# Shaping a nanobody interface against tellurite resistance protein TerB

The target is the tellurite resistance protein TerB from Winogradskyella.

Target sequence: MTTELSKNIGAIFYAIAKADGNLSYEEYCRFIDYTEKKWSHLSKDEYKYMKETFNELQACNANPNTCYTNFVEYLRRNPALFTKDLKSLILKTANKIAHSFAGINKSELILLAKLSLELKKQ

Starting nanobody, numbered sequentially along the chain: EVQLVESGGRLVRTGGSLRLSCAASGSTSSIYNMGWFRQAPGKEREVVALINLGGGTTWHADFVKGRFTISRDNAKNTVYLQMNSLKPEDTAVYYCAAFVSDSSDNYWGQGTQVTVSS

Folding the sequences together gives this model.
């Protein structure tokens, strides 16, 4: 990265989960369950870096908008790393994290749309 | 696969109103969000309004708040953009987008031109 890429992917998932200022247990469980199932192509170390970054940002109560901005800067500097399949998997995962039993809130709705536009640009 | 067809764009005077429609067809059961985006000449495409089809949560950009309203047909994958108090700076191609759970990409319509004259 693979290390730096995995960390940035963990950070964007944190930003989605924390978008309204709160990270629910349900959102955390979706992050873990979905990534274990759908990101099985990652090496053990790559998945570890993704998960550790998410957990570290949660532990320090990092600002989700800052995490989003940093992800976009990384994406723009490294477009070749973000293949079509990777972008699709990122969007699918972000959507799974955001949708709860009660639906999606406004902060998650706009953040997902912004992420989709940025990934399409690259 | 999802197909999106926008309609309703035309020339209107400043202060006028216009309603855009976007009909989704194909594999529409996987659509969970839809939205309106716009692109003016020489500018990047920007999000105008969004709607979640599950719970109905909406979002509108600050530059259209109070003037534009996104809504949906109760029984269909059709969304609308009601555009009131139109200004010349609203002149753009308006695109409909659909966000799906089982696709690698989002889906876009071909766009509908809205032109607001003095």
């Amino acid at each position: 990265m693979t290390t730096e890429l995995s960390k940035n992917i963990g950070a964007i998932f944190y930003a989605i989960a924390k978008a309204d200022g709160n990270l629910s247990y349900e959102e955390y469980c979706r992050f873990i369950d979905y990534t274990e199932k759908k990101w099985s192509h990652l090496s053990k170390d790559e998945y570890k870096y993704m998960k550790e970054t998410f957990n570290e940002l949660q532990a320090c109560n990092a600002n989700p908008n800052t995490c989003y901005t940093n992800f976009v800067e990384y994406l723009r500097r490294n477009p070749a790393l973000f293949t079509k399949d990777l972008k699709s998997l990122i969007l699918k995962t972000a959507n799974k994290i955001a949708h709860s039993f009660a639906g999606i809130n406004k902060s998650e709705l706009i953040l997902l749309a912004k992420l989709s536009l940025e990934l399409k640009k690259q | 696969e999802v197909q999106l067809v926008e309609s309703g764009g035309r020339l209107v005077r400043t202060g006028g109103s216009l309603r855009l429609s976007c009909a989704a067809s194909g594999s529409t059961s996987s659509i969970y969000n839809m939205g309106w985006f716009r692109q003016a000449p020489g500018k990047e495409r920007e999000v105008v309004a969004l709607i979640n089809l599950g719970g109905g949560t909406t979002w509108h950009a600050d530059f259209v708040k109070g003037r534009f309203t996104i809504s949906r047909d109760n029984a269909k994958n059709t969304v609308y953009l009601q555009m009131n108090s139109l200004k010349p700076e609203d002149t753009a191609v308006y695109y409909c987008a659909a966000f799906v759970s089982d696709s690698s990409d989002n889906y876009w319509g071909q766009g509908t031109q809205v032109t607001v004259s003095s």

All structures and binding effects described here are computed estimates that await experimental confirmation.

## CDR1 and CDR2 near target His99

The first mutant changes binder asparagine 52 to leucine and serine 103 to glutamate. Asn52 hydrogen-bonds to target His99 and rests against Ile104, while Ser103 only grazes target Ser88 and Lys92. When these replacements are applied, contact with the target should weaken greatly. No reliable pose emerges, so neither replacement can be singled out, and the starting nanobody remains the parent sequence.

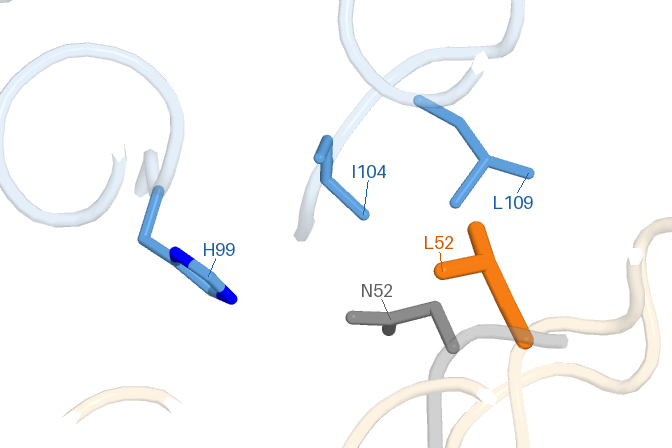
Asparagine 52 to leucine, with the old side chain in gray, the new one in orange, and target His99, Ile104 and Leu109 in blue. In every panel, a dashed line is a polar contact in that particular model; the text goes by what most predictions agree on, which may be fewer bonds.

The next mutant changes tyrosine 32 to valine and the peripheral serine 103 to arginine. Tyr32, in CDR1, lies against target Asn95 and His99. The predicted affinity conferred by this pair trails that of the parent sequence. The binding geometry is again uncertain; loss of the aromatic ring is a plausible cause, but the arginine may also contribute.

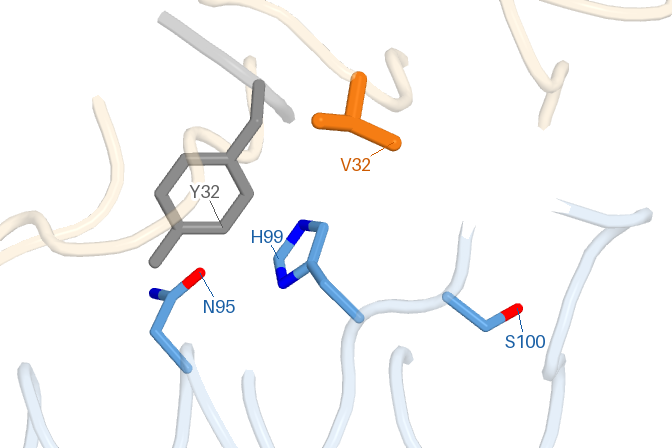
Tyrosine 32 to valine, beside target Asn95, His99 and Ser100.

## The CDR3 rim

In CDR3, aspartate 102 to glutamine is paired with asparagine 106 to glutamine. Asp102 brushes target Lys92, and Asn106 hydrogen-bonds to target Ser116. With both replacements, the binder is expected to bind about as tightly as before. Gln102 stays marginal, while Gln106 bonds to the backbone of target Ser116 and reaches Lys120. Binder Phe99 loses contact with target Ala113, perhaps offsetting that gain, and the pair is not kept.

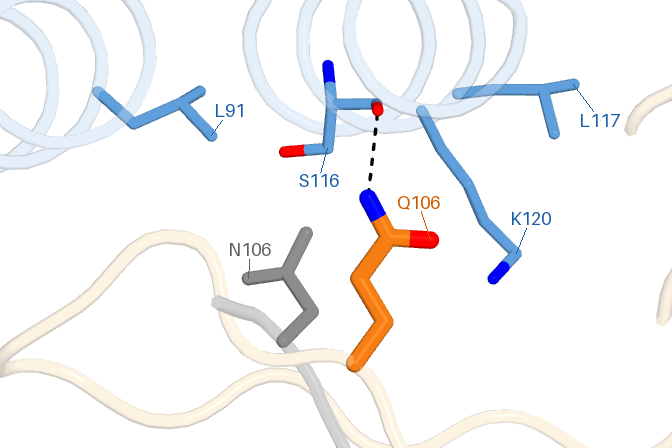
Asparagine 106 to glutamine, with target Leu91, Ser116, Leu117 and Lys120.

Changing serine 104 to glycine removes the side chain from a residue that skims target Lys84, Ser88 and Lys92. This mutant's predicted affinity rises above that of the parent sequence, and Gly104 is carried forward. The glycine itself makes little contact, but binder Asp102 gains a backbone hydrogen bond to target Lys92. Glycine permits backbone angles that other residues disfavor, which may let the loop settle more comfortably.

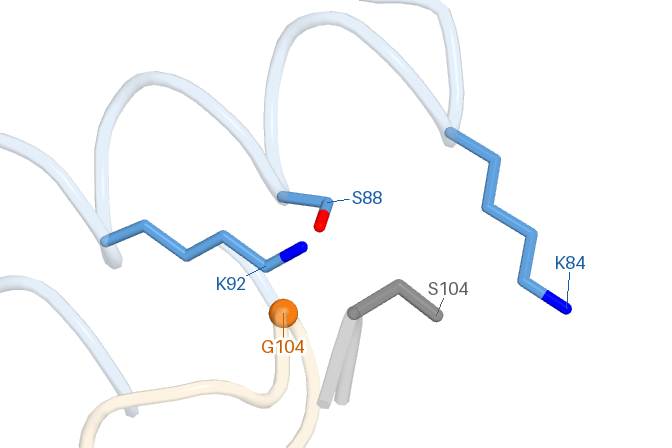
Serine 104 to glycine, near target Lys84, Ser88 and Lys92.

On this background, serine 101 to tyrosine enlarges a residue in faint contact with target Lys92 and Asn95. When it is applied, the modelled strength of binding should persist essentially unchanged. Tyr101 meets target Lys96 and hydrogen-bonds to it, and binder Tyr32 does the same with target Asn95. The contacts do not explain the lack of benefit, and Ser101 stays.

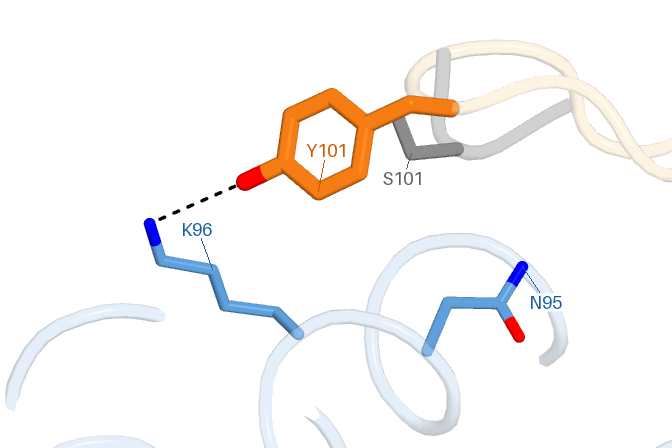
Serine 101 to tyrosine, with target Asn95 and Lys96.

Serine 103 to asparagine alters a residue that now only brushes target Ser88. The computed affinity conferred by this replacement roughly equals that of the parent sequence. Asn103 forms a backbone hydrogen bond to target Ser88 and binder Tyr32 engages target Asn95, but the bond from binder Asp102 to target Lys92 disappears. The loop seems to trade polar contacts, and the replacement is not retained.

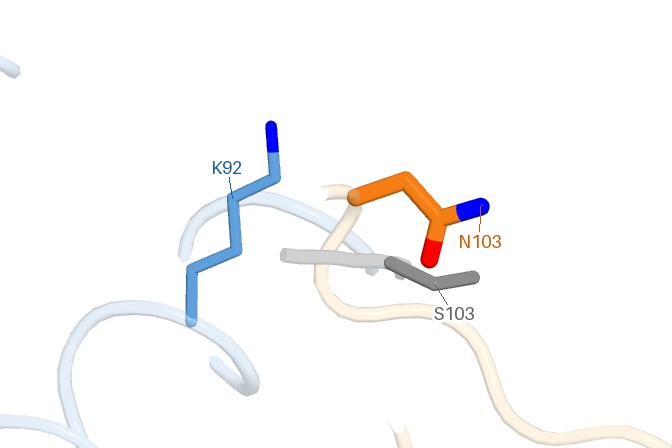
Serine 103 to asparagine, near target Lys92.

## CDR1 and CDR2 around target Leu109 and Ile110

Another mutant combines asparagine 33 to alanine with asparagine 52 to serine. In the parent sequence, Asn33 lies against target Leu109 and Asn52 against target Ile104. With these replacements, the binder is expected to bind more tightly, and both are carried forward.

Ala33 preserves the contact with target Leu109, whereas Ser52 scarcely reaches the target. Binder Tyr32 gains a hydrogen bond to target Asn95 and contact with Ile104, although binder Val47, Thr57 and Phe99 each give up an interaction. Smaller side chains may spare this hydrophobic patch the burial of polar amides and make room for the tyrosine, but the credit belongs to the pair.

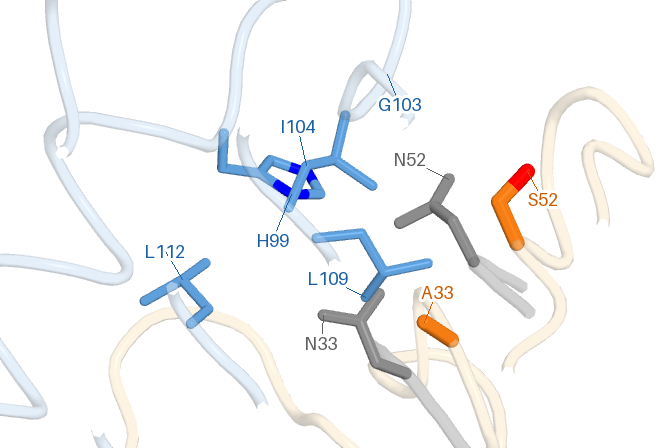
Asparagine 33 to alanine and asparagine 52 to serine, with target His99, Gly103, Ile104, Leu109 and Leu112.

Tryptophan 59 to methionine replaces a CDR2 ring that covers target Lys106 and Ile110. When it is applied, contact with the target should weaken, so Trp59 stays. Met59 reaches the same residues, and binder Phe37 gains target Ala113, but binder Ala33 parts from target Leu109. A slender, flexible chain probably covers this surface less well than a broad indole.

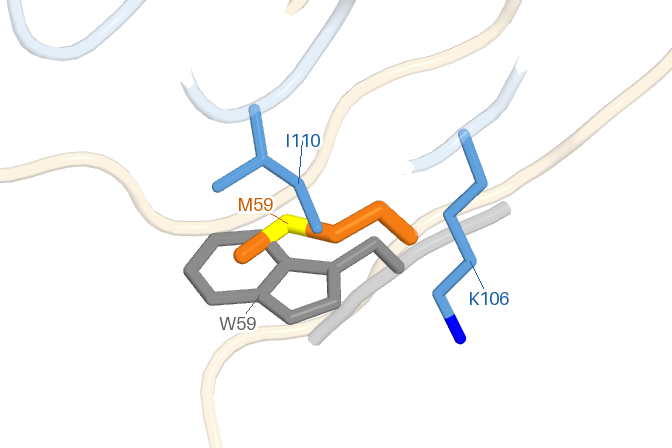
Tryptophan 59 to methionine, beside target Lys106 and Ile110.

Tyrosine 32 to asparagine alters a residue that now hydrogen-bonds to target Asn95 and leans on His99 and Ile104. The predicted affinity conferred by asparagine falls far behind that of the parent sequence, and the mutant is set aside. Asn32 loses the hydrogen bond and only skims target His99 and Ile104, suggesting that polarity cannot substitute for the ring's reach and surface.

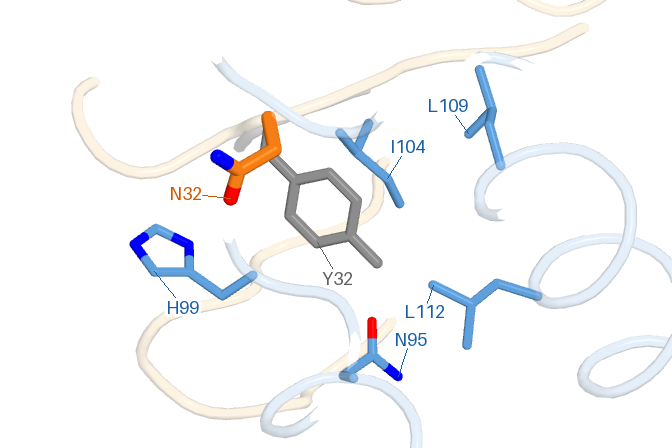
Tyrosine 32 to asparagine, with target Asn95, His99, Ile104, Leu109 and Leu112.

Tryptophan 59 to isoleucine comes together with valine 100 to leucine. Trp59 covers target Lys106 and Ile110, while Val100, in CDR3, grazes target Asn95. With this pair, the binder is expected to bind less tightly, and neither is kept. Ile59 retains the tryptophan's partners and adds target Leu109, and Leu100 remains marginal. These contacts do not account for the decline, though it agrees with a preference for a large ring at position 59.

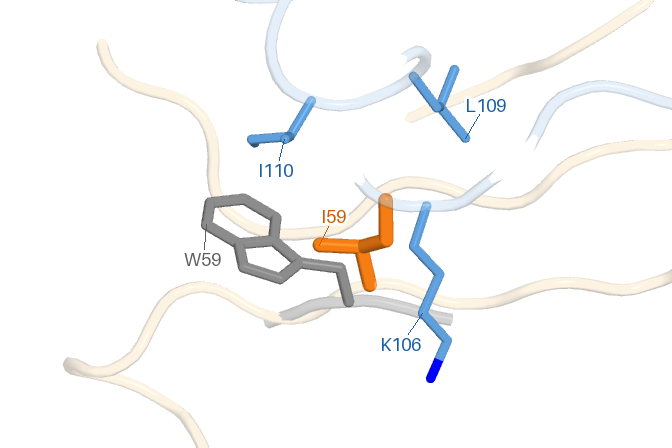
Tryptophan 59 to isoleucine, with target Lys106, Leu109 and Ile110.

Leucine 50 to phenylalanine is combined with glycine 104 to aspartate. Leu50, in CDR2, nestles among target Leu109, Ile110 and Ala113, and Gly104 lightly touches target Ser88, Leu91 and Lys92. This mutant's computed affinity sinks far below that of the parent sequence, which is retained. Phe50 misses target Ala113, Asp104 presses on target Ser88, and binder Phe37, Glu44 and Thr57 lose packing contacts while other contacts form. The ring may displace the binder, or the aspartate may undo the loop freedom that glycine offers.

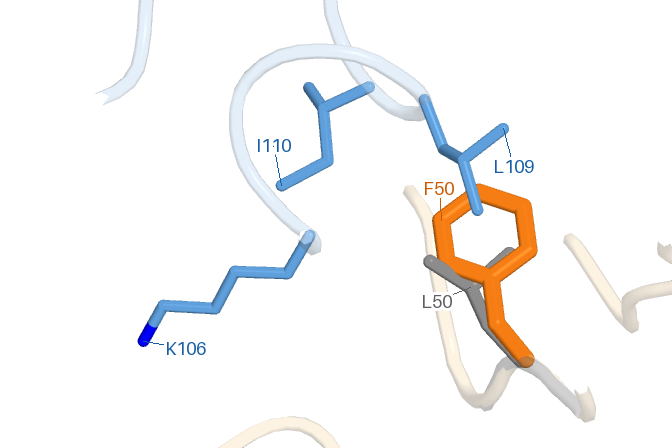
Leucine 50 to phenylalanine, with the old binder laid onto the new pose beside target Lys106, Leu109 and Ile110.

## The loops facing target Asn95, Ala113 and Ser116

Aspartate 105 to leucine changes a CDR3 residue that hardly reaches target Leu91 and Lys120. When it is applied, contact with the target should strengthen, and Leu105 joins the parent sequence. The leucine settles against target Ser116, which loses its hydrogen bond to binder Asn106. Binder Phe99 gains target Leu109, and binder Ser101 forms a backbone hydrogen bond to target Asn95. Exchanging a strongly hydrated carboxylate for a nonpolar group probably helps CDR3 lie against the helices.

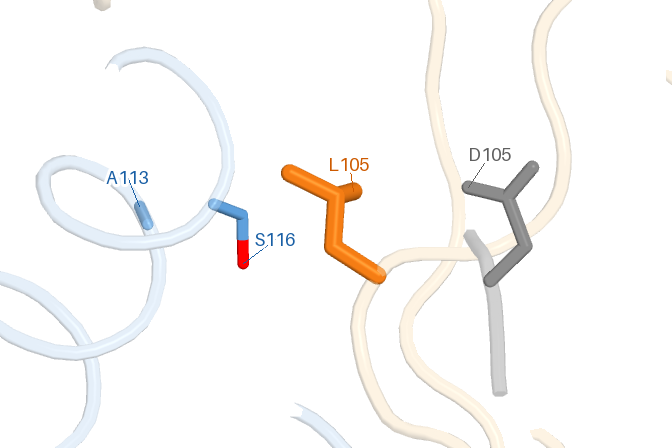
Aspartate 105 to leucine, with the old binder laid onto the new pose beside target Ala113 and Ser116.

Tyrosine 32 to isoleucine puts an aliphatic chain in place of the ring that bonds to target Asn95 and contacts His99 and Ile104. The modelled affinity conferred by isoleucine trails that of the parent sequence by a wide margin, so Tyr32 stays. Ile32 holds only target His99, the newly gained contacts of binder Phe99 and Ser101 vanish, and binder Arg45 approaches the similarly charged target Lys120. Hydrophobicity alone appears insufficient here.

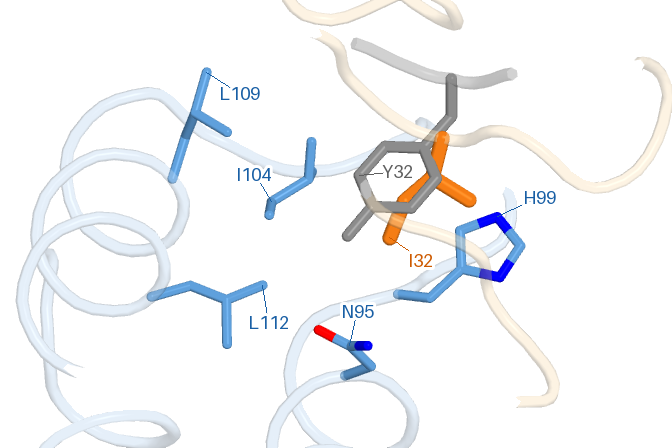
Tyrosine 32 to isoleucine, with target Asn95, His99, Ile104, Leu109 and Leu112.

Phenylalanine 99 to tryptophan enlarges the CDR3 ring seated on target Leu109, Leu112 and Ala113. With this replacement, the binder is expected to bind less tightly, and Phe99 is retained. Trp99 keeps target Leu112 and Ala113 and hydrogen-bonds to Ser116, but leaves Leu109. The polar gain apparently fails to repay the lost hydrophobic fit.

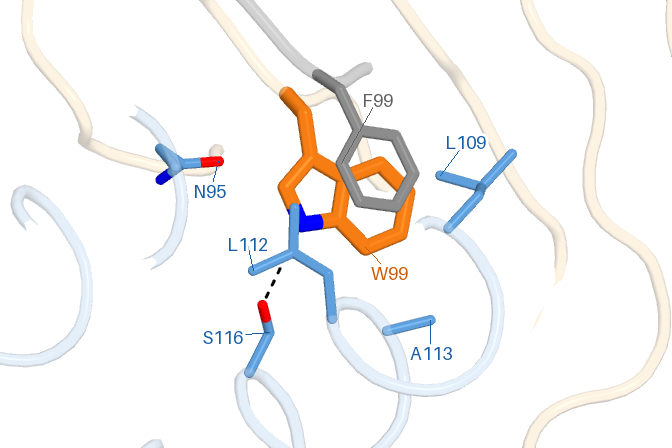
Phenylalanine 99 to tryptophan, with target Asn95, Leu109, Leu112, Ala113 and Ser116.

Tyrosine 32 to valine and phenylalanine 99 to arginine together remove the ring beside target Asn95, His99 and Ile104 and the ring on target Leu109, Leu112 and Ala113. This mutant's predicted affinity sinks far below that of the parent sequence, and it is discarded. No dependable pose is obtained, but shortening residue 32 and bringing a charge to a nonpolar patch could both be costly.

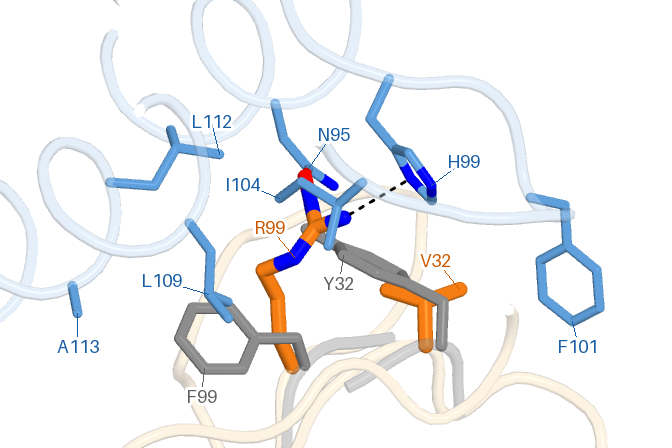
Phenylalanine 99 to arginine and tyrosine 32 to valine, with target Asn95, His99, Phe101, Ile104, Leu109, Leu112 and Ala113.

Leucine 50 to isoleucine is paired with aspartate 102 to threonine. Leu50 contacts target Leu109, Ile110 and Ala113, whereas Asp102 just brushes target Lys92 and Asn95. When both are applied, contact with the target should weaken sharply, and neither is kept. Ile50 loses target Ala113, Thr102 makes no lasting contact, and binder Thr57 and Phe99 lose target Lys106 and Leu112, respectively. Branching closer to the backbone may spoil the fit at position 50, although an effect of Thr102 on the loop cannot be excluded.

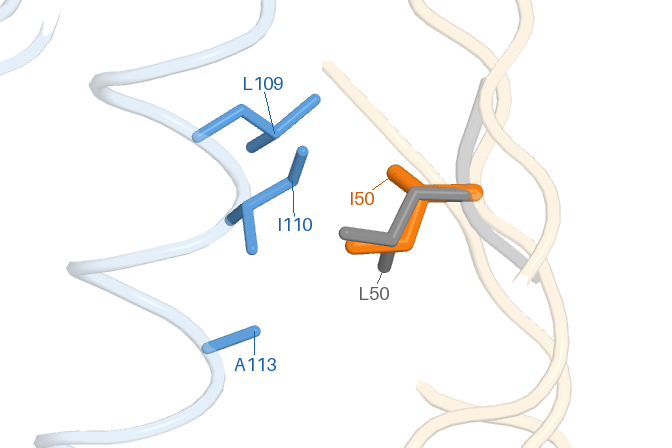
Leucine 50 to isoleucine, with target Leu109, Ile110 and Ala113.

## The interface as a whole

The best design combines asparagine 33 to alanine, asparagine 52 to serine, serine 104 to glycine and aspartate 105 to leucine. It is predicted to bind far more tightly than the starting nanobody.

Final sequence: EVQLVESGGRLVRTGGSLRLSCAASGSTSSIYAMGWFRQAPGKEREVVALISLGGGTTWHADFVKGRFTISRDNAKNTVYLQMNSLKPEDTAVYYCAAFVSDSGLNYWGQGTQVTVSS

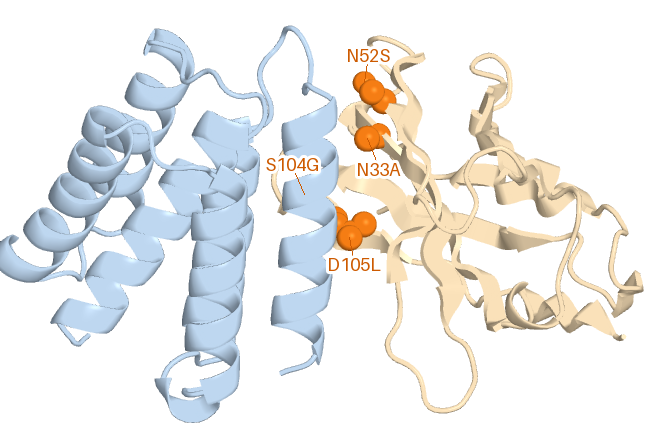
The final complex, with the target in pale blue, the binder in pale orange and the side chains that differ from the start as orange spheres.

The predictions favor a closely fitted nonpolar surface over target Leu109, Ile110, Leu112 and Ala113, supplied by binder Leu50, Trp59 and Phe99. Beside it, they favor tyrosine at position 32, whose ring meets target His99 and Ile104 while the residue hydrogen-bonds to Asn95. In the framework, Phe37, Arg45 and Trp108 surround target Leu117, and Glu44 forms salt bridges with target Arg76 and Lys121, although no mutant tests these positions.

Around this core, the predictions favor small residues at binder positions 33 and 52 together, glycine at 104 and leucine at 105, while extra polar contacts along the CDR3 rim bring little. They disfavor removing the rings at 32 and 59, enlarging the ring at 99 and, on the evidence of paired replacements only, reshaping Leu50 or placing a charge at 99.